User: Which surface does this antibody Fv cover on its target, a polymer-forming cytoskeletal protein from Stappiaceae?

Target: MKEFNGVSSSHYIADEDMDFHGIAEAGLTIRRGVTVNLHGILQGPVIVEPDASLTVFGLIEGEIDDRGGKIVVHGLTDKDAGENITP

Starting Fv: VH: QVQLVQSGAEVKKPGASVKVSCKASGYTFTNHLIHWVRQAPGQGLEWMGRIILGFGSTKYAPRLQDRVTMTRDTSTSTVYMELSSLRSEDTAVYYCASRRRLRFYWGQGTTVTVSS VL: DVVMTQSPLSLPVTLGQPASISCKSSQSIPEELRKLSLNWFQQRPGQSPRRLIYQASKRLPGVPDRFSGSGSGTDFTLKISRVEAEDVGVYYCLQNYKGRYLFGQGTRLEIK

A model of the two together, with the target as the first chain:
């Protein structure tokens, strides 16, 4: 599985399955059918395209725009109990 | 519950430095993002920068990057903001803030007065 | 550098009348990200700022429905359908981009 350990100052496009350990400062798009395991930090919006999968172990400071994917949260996001982040 | 507690008010002379602390609590993780925002009397909000507590990674506002330094102590979940070469226009209330669960959590503010 | 521009900076309003505040984001921010990262904050006198609107148009829980946000391209608007006394304060647009928070200058809303 691809790994990323650096800092991205531009919007990051995940177009293949990957483990993300670094920092994305301008958000991230997960392309259709792609699986991302997030261990690092995302700032800015996360776009989850149809049939994409996101598992969060790290932290997201930003909006999550779920467009028909799967999101599993073990870490920290803007979402909490009683509040929804709509697709 | 996220809580941000800041150090007390400071009075400084021009040319000095000030170091403000912000202790974060309510988490078991060290990966907080802590933002610093200041507000001069009667003025708007000015973002100064942010630090990621666990990584130590910083990002500063371009206007301040030559005078501001942010550091952290992960063992106490505390971040520090130091502003050097103080000027009278640096007189402001300095806030730390954390974004979680759609909400922003703000420290109580630290008044820094720069006067000759 | 990337700048958020608000107008007006001062907004006296008659109680019960509508108010409208504009915010212009930079074209250097990708269009798809502008709306997703656009927020409105309210700071009542003597209080910390609070988030009212996220993703340009979504209200936070507990925010009255007289507040609404809209916009596209670089132009975003916060509207209050009927201003109440408790709405006095300063309103900021905020955009999070490239690890930075970009505040507008603020719009001071006052009752005439």
């Amino acid at each position: 599985m691809k790994e990323f350990n650096g800092v991205s100052s531009s919007h990051y496009i995940a177009d293949e399955d990957m483990d993300f350990h670094g920092i994305a400062e301008a958000g991230l798009t997960i392309r259709r059918g792609v699986t991302v395991n997030l261990h690092g930090i995302l700032q800015g919006p996360v776009i989850v395209e149809p049939d994409a999968s996101l598992t969060v172990f790290g932290l997201i400071e930003g909006e999550i725009d779920d467009r028909g994917g799967k999101i599993v949260v073990h870490g920290l996001t803007d979402k909490d109990a009683g509040e929804n982040i709509t697709p | 519950q996220v809580q941000l507690v800041q150090s007390g008010a400071e009075v400084k002379k021009p040319g000095a430095s000030v170091k403000v602390s912000c202790k974060a609590s309510g988490y078991t993780f060290t990966n907080h993002l802590i933002h610093w925002v200041r507000q001069a009397p009667g003025q708007g909000l000015e973002w100064m920068g942010r630090i990621i507590l666990g990584f130590g990674s910083t990002k500063y506002a371009p206007r301040l990057q030559d005078r501001v330094t942010m550091t952290r102590d992960t063992s106490t979940s505390t971040v520090y903001m130091e502003l050097s070469s103080l000027r009278s226009e640096d007189t402001a209330v300095y806030y730390c803030a954390s974004r979680r669960r759609l909400r922003f959590y703000w420290g109580q503010g630290t008044t820094v007065t720069v006067s000759s | 550098d990337v700048v958020m521009t608000q107008s007006p900076l001062s907004l006296p309003v008659t109680l019960g009348q509508p108010a409208s505040i504009s915010c212009k984001s930079s074209q250097s921010i990708p269009e798809e990200l502008r709306k997703l990262s656009l927020n409105w904050f309210q700071q009542r006198p003597g209080q910390s700022p609070r988030r009212l609107i996220y993703q340009a148009s979504k209200r936070l829980p507990g925010v009255p429905d007289r507040f609404s946000g809209s916009g596209s391209g670089t132009d975003f608007t916060l509207k209050i359908s009927r201003v109440e006394a408790e709405d006095v304060g300063v309103y900021y647009c905020l955009q999070n981009y490239k690890g930075r928070y970009l505040f507008g200058q603020g719009t001071r809303l006052e009752i005439k």

Advisor: It covers strands and loops where a hydrophobic patch, Ile23, Ile41 and Leu59, adjoins the acidic Glu25, Glu61 and Glu63. All structures and binding effects here are computed, not measured. Numbering is sequential along each chain; antibody residues are marked heavy or light, and unmarked ones are the target's.

User: Heavy Arg50 forms a salt bridge with Glu25 and a hydrogen bond with Gln43. Is heavy Arg50→Ile tolerated without loss of affinity?

Advisor: No, predicted affinity falls sharply, and no reliable pose emerges. Isoleucine can make neither polar link, which probably explains it.

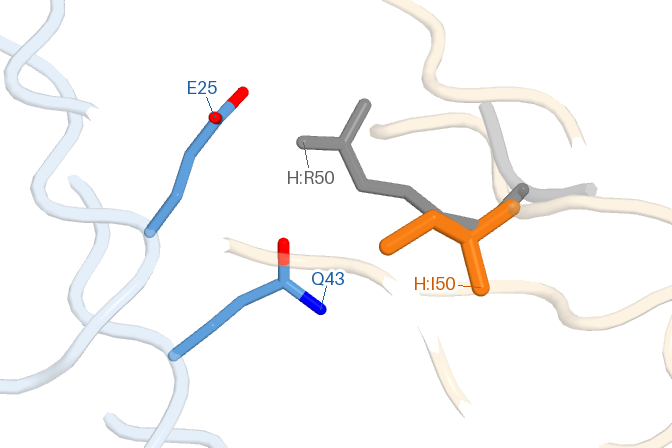
Heavy Arg50→Ile overlaid on the earlier pose near Glu25 and Gln43, with the old side chain gray, the new orange and target residues blue. Here and below, any dashes link polar atoms that lie close in one sampled model; only those that persist from model to model count as bonds in the text.

User: Heavy Leu33 touches Gln43, Leu59 and Glu61, and light Gly99 pairs backbones with Glu25. Do heavy Leu33→Glu and light Gly99→Ile improve or worsen binding?

Advisor: They greatly worsen predicted binding, leaving the placement uncertain. The new carboxylate may repel Glu61, or isoleucine may distort the backbone pairing.

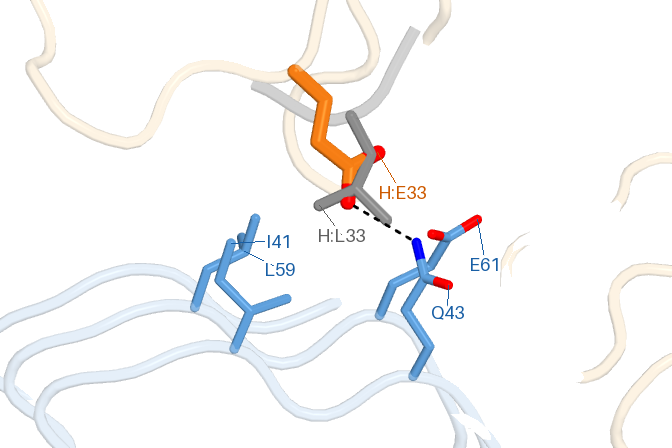
Heavy Leu33→Glu with Ile41, Gln43, Leu59 and Glu61.

User: Is combining heavy Arg50→His, light Tyr54→Leu and light Tyr101→Met neutral? The arginine holds Glu25 and Gln43, light Tyr54 grazes Glu63, and light Tyr101 hydrogen-bonds to Glu61.

Advisor: No, it is predicted to be very detrimental, with no dependable pose. Losing several polar links at once is a plausible cause.

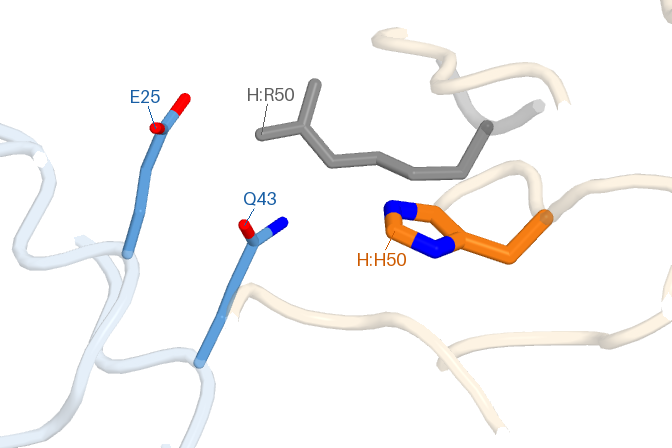
Heavy Arg50→His with Glu25 and Gln43.

User: Is light Tyr54→Asn alone, at the fringe of Glu63, tolerated?

Advisor: Yes, modelled affinity is about unchanged, so the parent sequence stays. Asparagine also grazes Glu63. Nearby contacts shift, with light Gln55 losing its hydrogen bond to Glu63, but the ring seems dispensable.

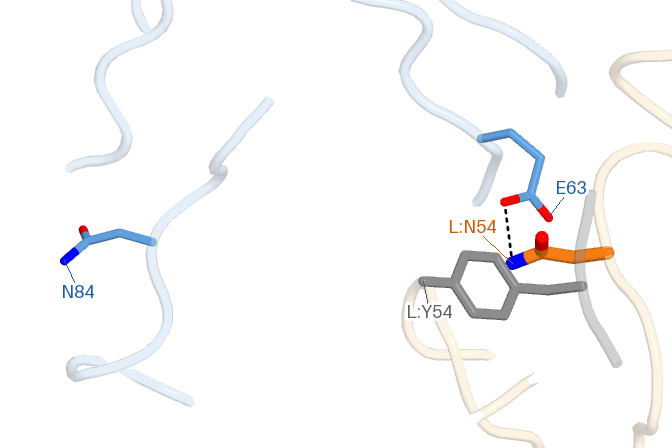
Light Tyr54→Asn with Glu63 and Asn84.

User: Do heavy Leu33→Phe, light Pro61→Met and light Asn96→Asp help or hurt? The leucine meets Gln43, Leu59 and Glu61, the proline has no steady partner, and the asparagine brushes Gly44 and Glu61.

Advisor: They hurt predicted binding. Phenylalanine adds Ile41, but heavy Ile52 and heavy Phe55 lose Ile23, so the ring may crowd its neighbours. Methionine stays free and aspartate brushes only Gly44, though its charge could also contribute.

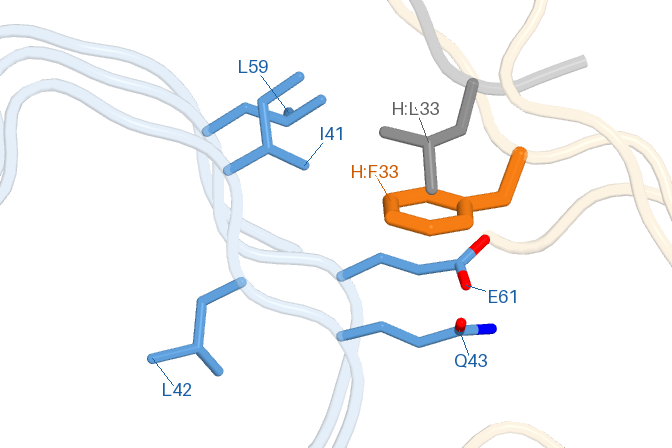
Heavy Leu33→Phe with Ile41, Gln43, Leu59 and Glu61.

User: Light Ser37 makes no lasting target contact. Is light Ser37→Glu neutral?

Advisor: No, it is predicted to be beneficial and enters the parent sequence. Glutamate lies against Gly44 and Pro45 and hydrogen-bonds to the Glu63 backbone. That extra reach apparently outweighs the like charge on Glu63.

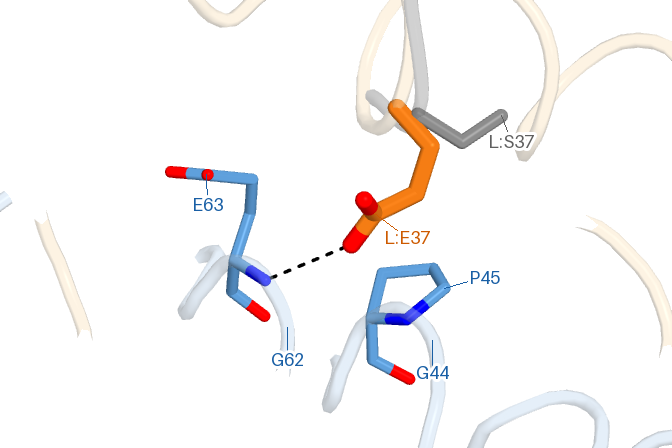
Light Ser37→Glu with Gly44, Pro45, Gly62 and Glu63.

User: Are heavy Leu53→Ile, heavy Gly54→Ser and light Asn96→Gly tolerated? Neither heavy residue engages the target, and the asparagine skims Gln43, Gly44 and Glu61.

Advisor: Yes, expected affinity holds about level, and the swaps are not kept. Serine just reaches Ile41, while the other two make no stable contact, suggesting peripheral positions.

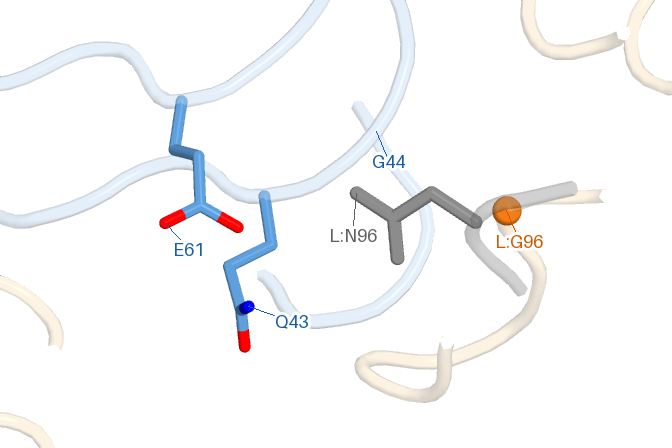
Light Asn96→Gly with Gln43, Gly44 and Glu61.

User: Heavy Arg99 rests on Glu61 and Gly62 and salt-bridges Glu63; heavy Arg103 pairs with Glu83. Do heavy Arg99→Thr and heavy Arg103→Tyr improve or worsen binding?

Advisor: They worsen it severely in the prediction. Threonine keeps only Glu61, and tyrosine meets Pro87. Neither seems to make up for two lost salt bridges on this acidic surface.

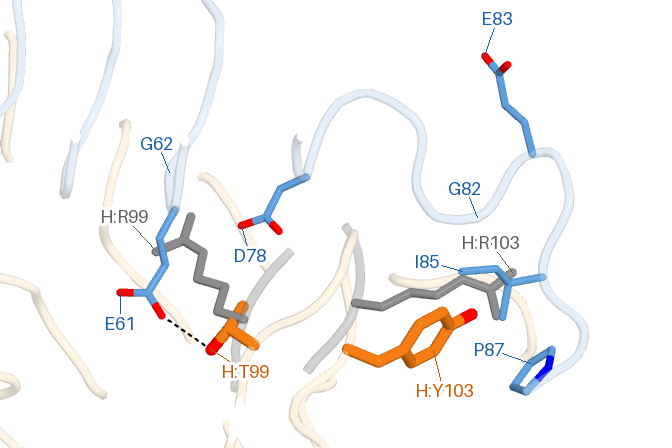
Heavy Arg99→Thr and heavy Arg103→Tyr with Glu61, Gly62, Glu83 and Pro87.

User: Heavy Leu33 now touches Gln43 and Glu61, and light Leu36 covers Pro45, Ile47 and Asp65. Is heavy Leu33→Glu with light Leu36→Val neutral?

Advisor: No, computed binding is far worse, without a trustworthy pose. Repulsion from Glu61 is again plausible, but the shorter valine may also give up hydrophobic contact.

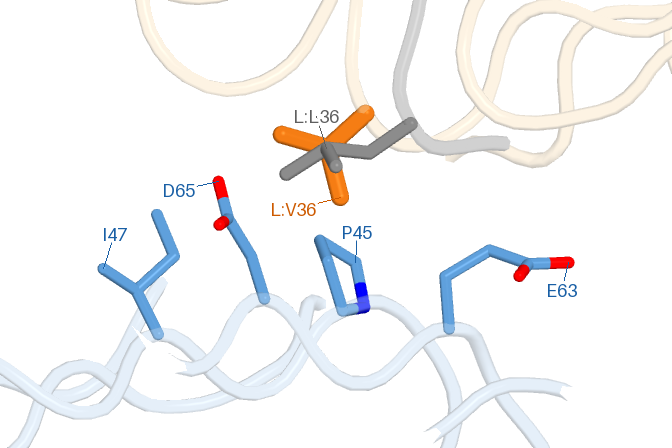
Light Leu36→Val with Pro45, Ile47, Glu63 and Asp65.

User: Heavy Lys59 salt-bridges Glu25, while light Lys98 skims Ser9, Glu25 and Ala26. Are heavy Lys59→Phe and light Lys98→Phe tolerated?

Advisor: No, much of the predicted affinity is lost. Heavy Phe59 finds no steady partner, and light Phe98 leans on Ala26. Removing two positive charges around Glu25 is the likely cost.

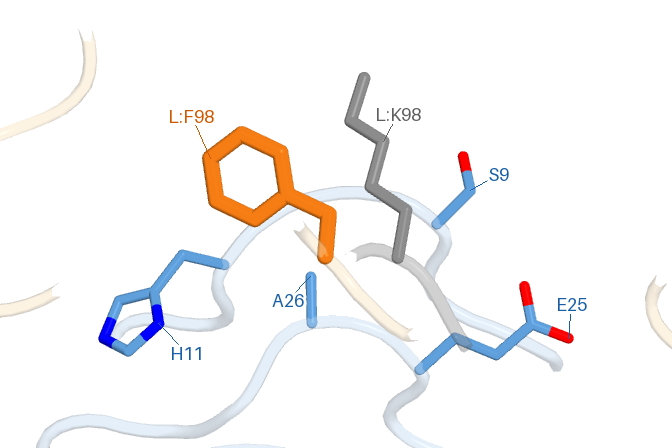
Light Lys98→Phe with Ser9, His11, Glu25 and Ala26.

User: Heavy Ile52 spans Ile23 and Ile41; light Glu37 engages Gly44, Pro45 and the Glu63 backbone. Do heavy Ile52→Val and light Glu37→Arg strengthen or weaken binding?

Advisor: They weaken modelled binding greatly. Valine loses Ile23, and arginine keeps Pro45 but bonds to the Ala26 backbone instead. Either could be responsible, so an acidic target is no guarantee that added positive charge pays.

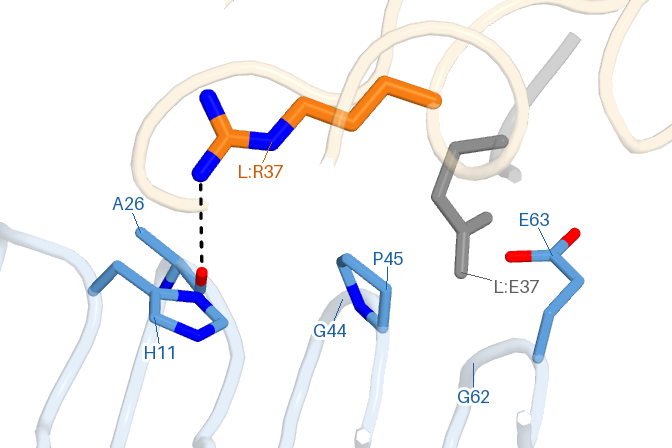
Light Glu37→Arg with Ala26, Gly44, Pro45 and Glu63.

User: Heavy Phe55 covers Ile23 and Ile41, and heavy Arg99 engages Glu61, Gly62 and Glu63. Is heavy Phe55→Ile with heavy Arg99→Asn neutral?

Advisor: No, the predicted loss is large. Isoleucine only grazes Ile23, and asparagine retains just Glu61. Thinner hydrophobic cover and the missing salt bridge may both matter.

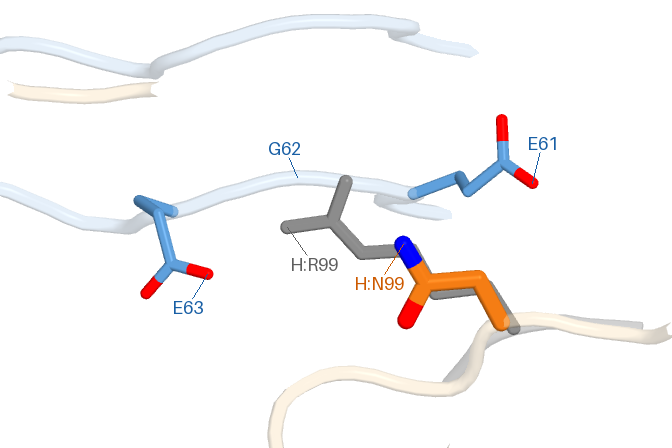
Heavy Arg99→Asn with Glu61, Gly62 and Glu63.

User: Are heavy Leu33→Ile, heavy Gly54→Ser and heavy Ser57→His tolerated? The leucine touches Gln43 and Glu61, the glycine is unengaged, and the serine brushes Ile23.

Advisor: Yes, predicted affinity even improves, and all three join the parent sequence. Isoleucine adds Ile41 and Leu59, histidine settles against Val7 and Ile23, and the new serine grazes Ile41. Fuller coverage of the hydrophobic patch probably helps, though this round isolates no single swap.

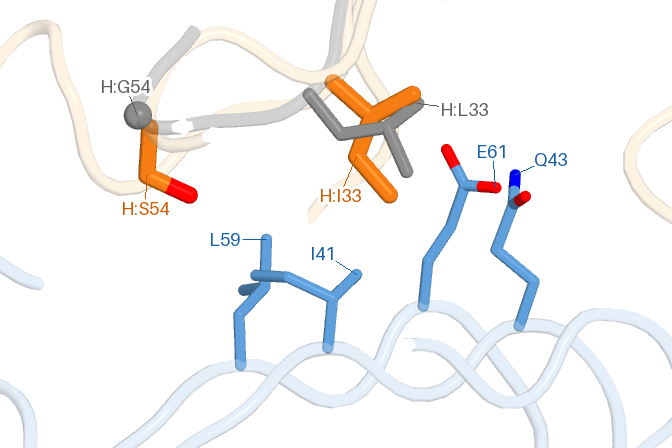
Heavy Leu33→Ile and heavy Gly54→Ser with Ile41, Gln43, Leu59 and Glu61.

User: Heavy Asn31 now touches Leu76, and light Asn96 has no stable contact. Do heavy Asn31→Met and light Asn96→Gly improve or worsen binding?

Advisor: They improve computed binding, and both are carried forward. Methionine stretches across Gly58, Leu59 and Leu76, while glycine stays clear of the target. A flexible nonpolar chain plausibly suits those leucines, though an indirect effect of glycine remains possible.

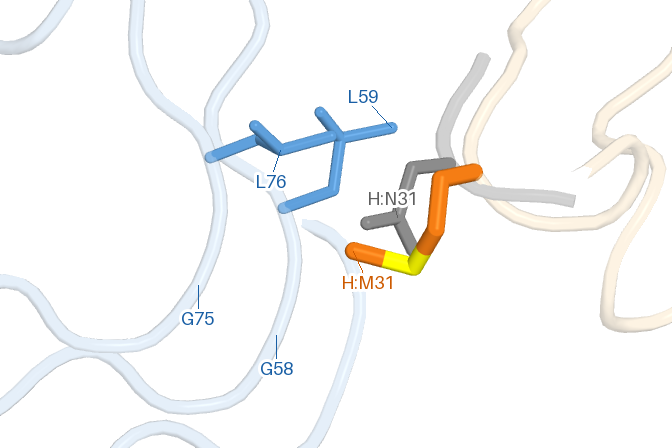
Heavy Asn31→Met with Gly58, Leu59, Gly75 and Leu76.

User: Heavy Arg99 now salt-bridges both Glu63 and Asp78; light Lys98 still skims Ser9, Glu25 and Ala26. Is heavy Arg99→Glu with light Lys98→Gln neutral?

Advisor: No, it is predicted to be highly detrimental, with no credible pose. Placing a carboxylate among acids probably turns attraction into repulsion, although the lysine's share is unknown.

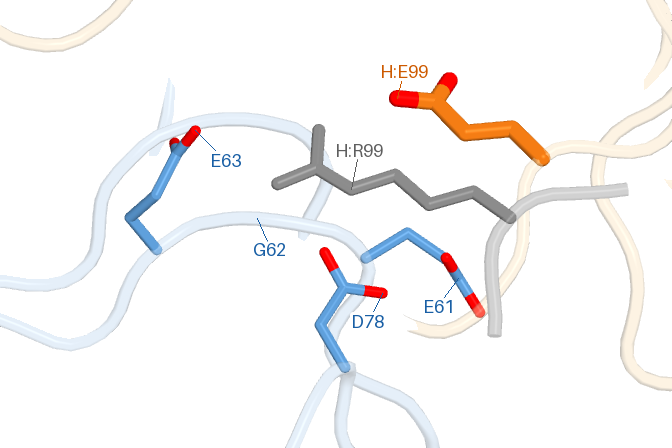
Heavy Arg99→Glu with Glu61, Gly62, Glu63 and Asp78.

User: Heavy Arg100 rests on Leu76, and light Tyr54 grazes Glu63. Are heavy Arg100→Val and light Tyr54→Asn tolerated?

Advisor: Yes, with predicted affinity about the same, so the parent sequence stands. Valine lets go of Leu76 while asparagine hydrogen-bonds to Glu63, and new contacts form elsewhere with Asp78. The gains and loss may cancel.

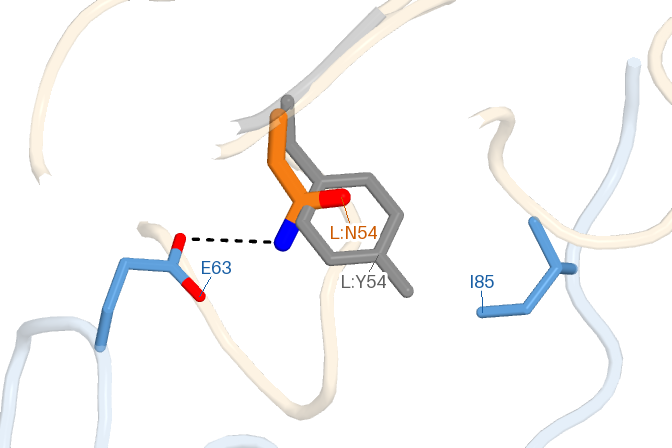
Light Tyr54→Asn with Glu63 and Ile85.

User: Which design comes out best, and what does this target want?

Advisor: The best carries heavy Asn31→Met, Leu33→Ile, Gly54→Ser and Ser57→His, plus light Ser37→Glu and Asn96→Gly. It is predicted to bind far better than the start, with a confidently modelled interface.

Final Fv: VH: QVQLVQSGAEVKKPGASVKVSCKASGYTFTMHIIHWVRQAPGQGLEWMGRIILSFGHTKYAPRLQDRVTMTRDTSTSTVYMELSSLRSEDTAVYYCASRRRLRFYWGQGTTVTVSS VL: DVVMTQSPLSLPVTLGQPASISCKSSQSIPEELRKLELNWFQQRPGQSPRRLIYQASKRLPGVPDRFSGSGSGTDFTLKISRVEAEDVGVYYCLQGYKGRYLFGQGTRLEIK

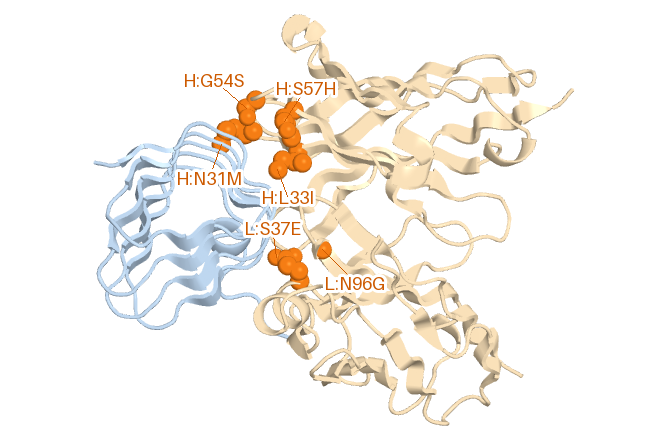
The final complex, with the target pale blue, the binder pale orange and side chains differing from the start as orange spheres.

The predictions favor nonpolar side chains at heavy 31, 33, 52 and 55 over Ile23, Ile41, Leu59 and Leu76, with heavy His57 extending the cover to Val7 and light Leu36 on Pro45 and Ile47. They favor positive charges facing the acids: heavy Arg50 and heavy Lys59 at Glu25, and heavy Arg99 at Glu63 and Asp78. Hydrogen bonds complete the fit, from heavy His35 and light Tyr101 to Glu61, light Gly99 to the Glu25 backbone, and light Glu37 to the Glu63 backbone.

Though mostly drawn from combined swaps, the predictions argue against removing those positive charges, shrinking heavy Ile52, heavy Phe55 or light Leu36, and putting an acid or bulky ring at heavy 33.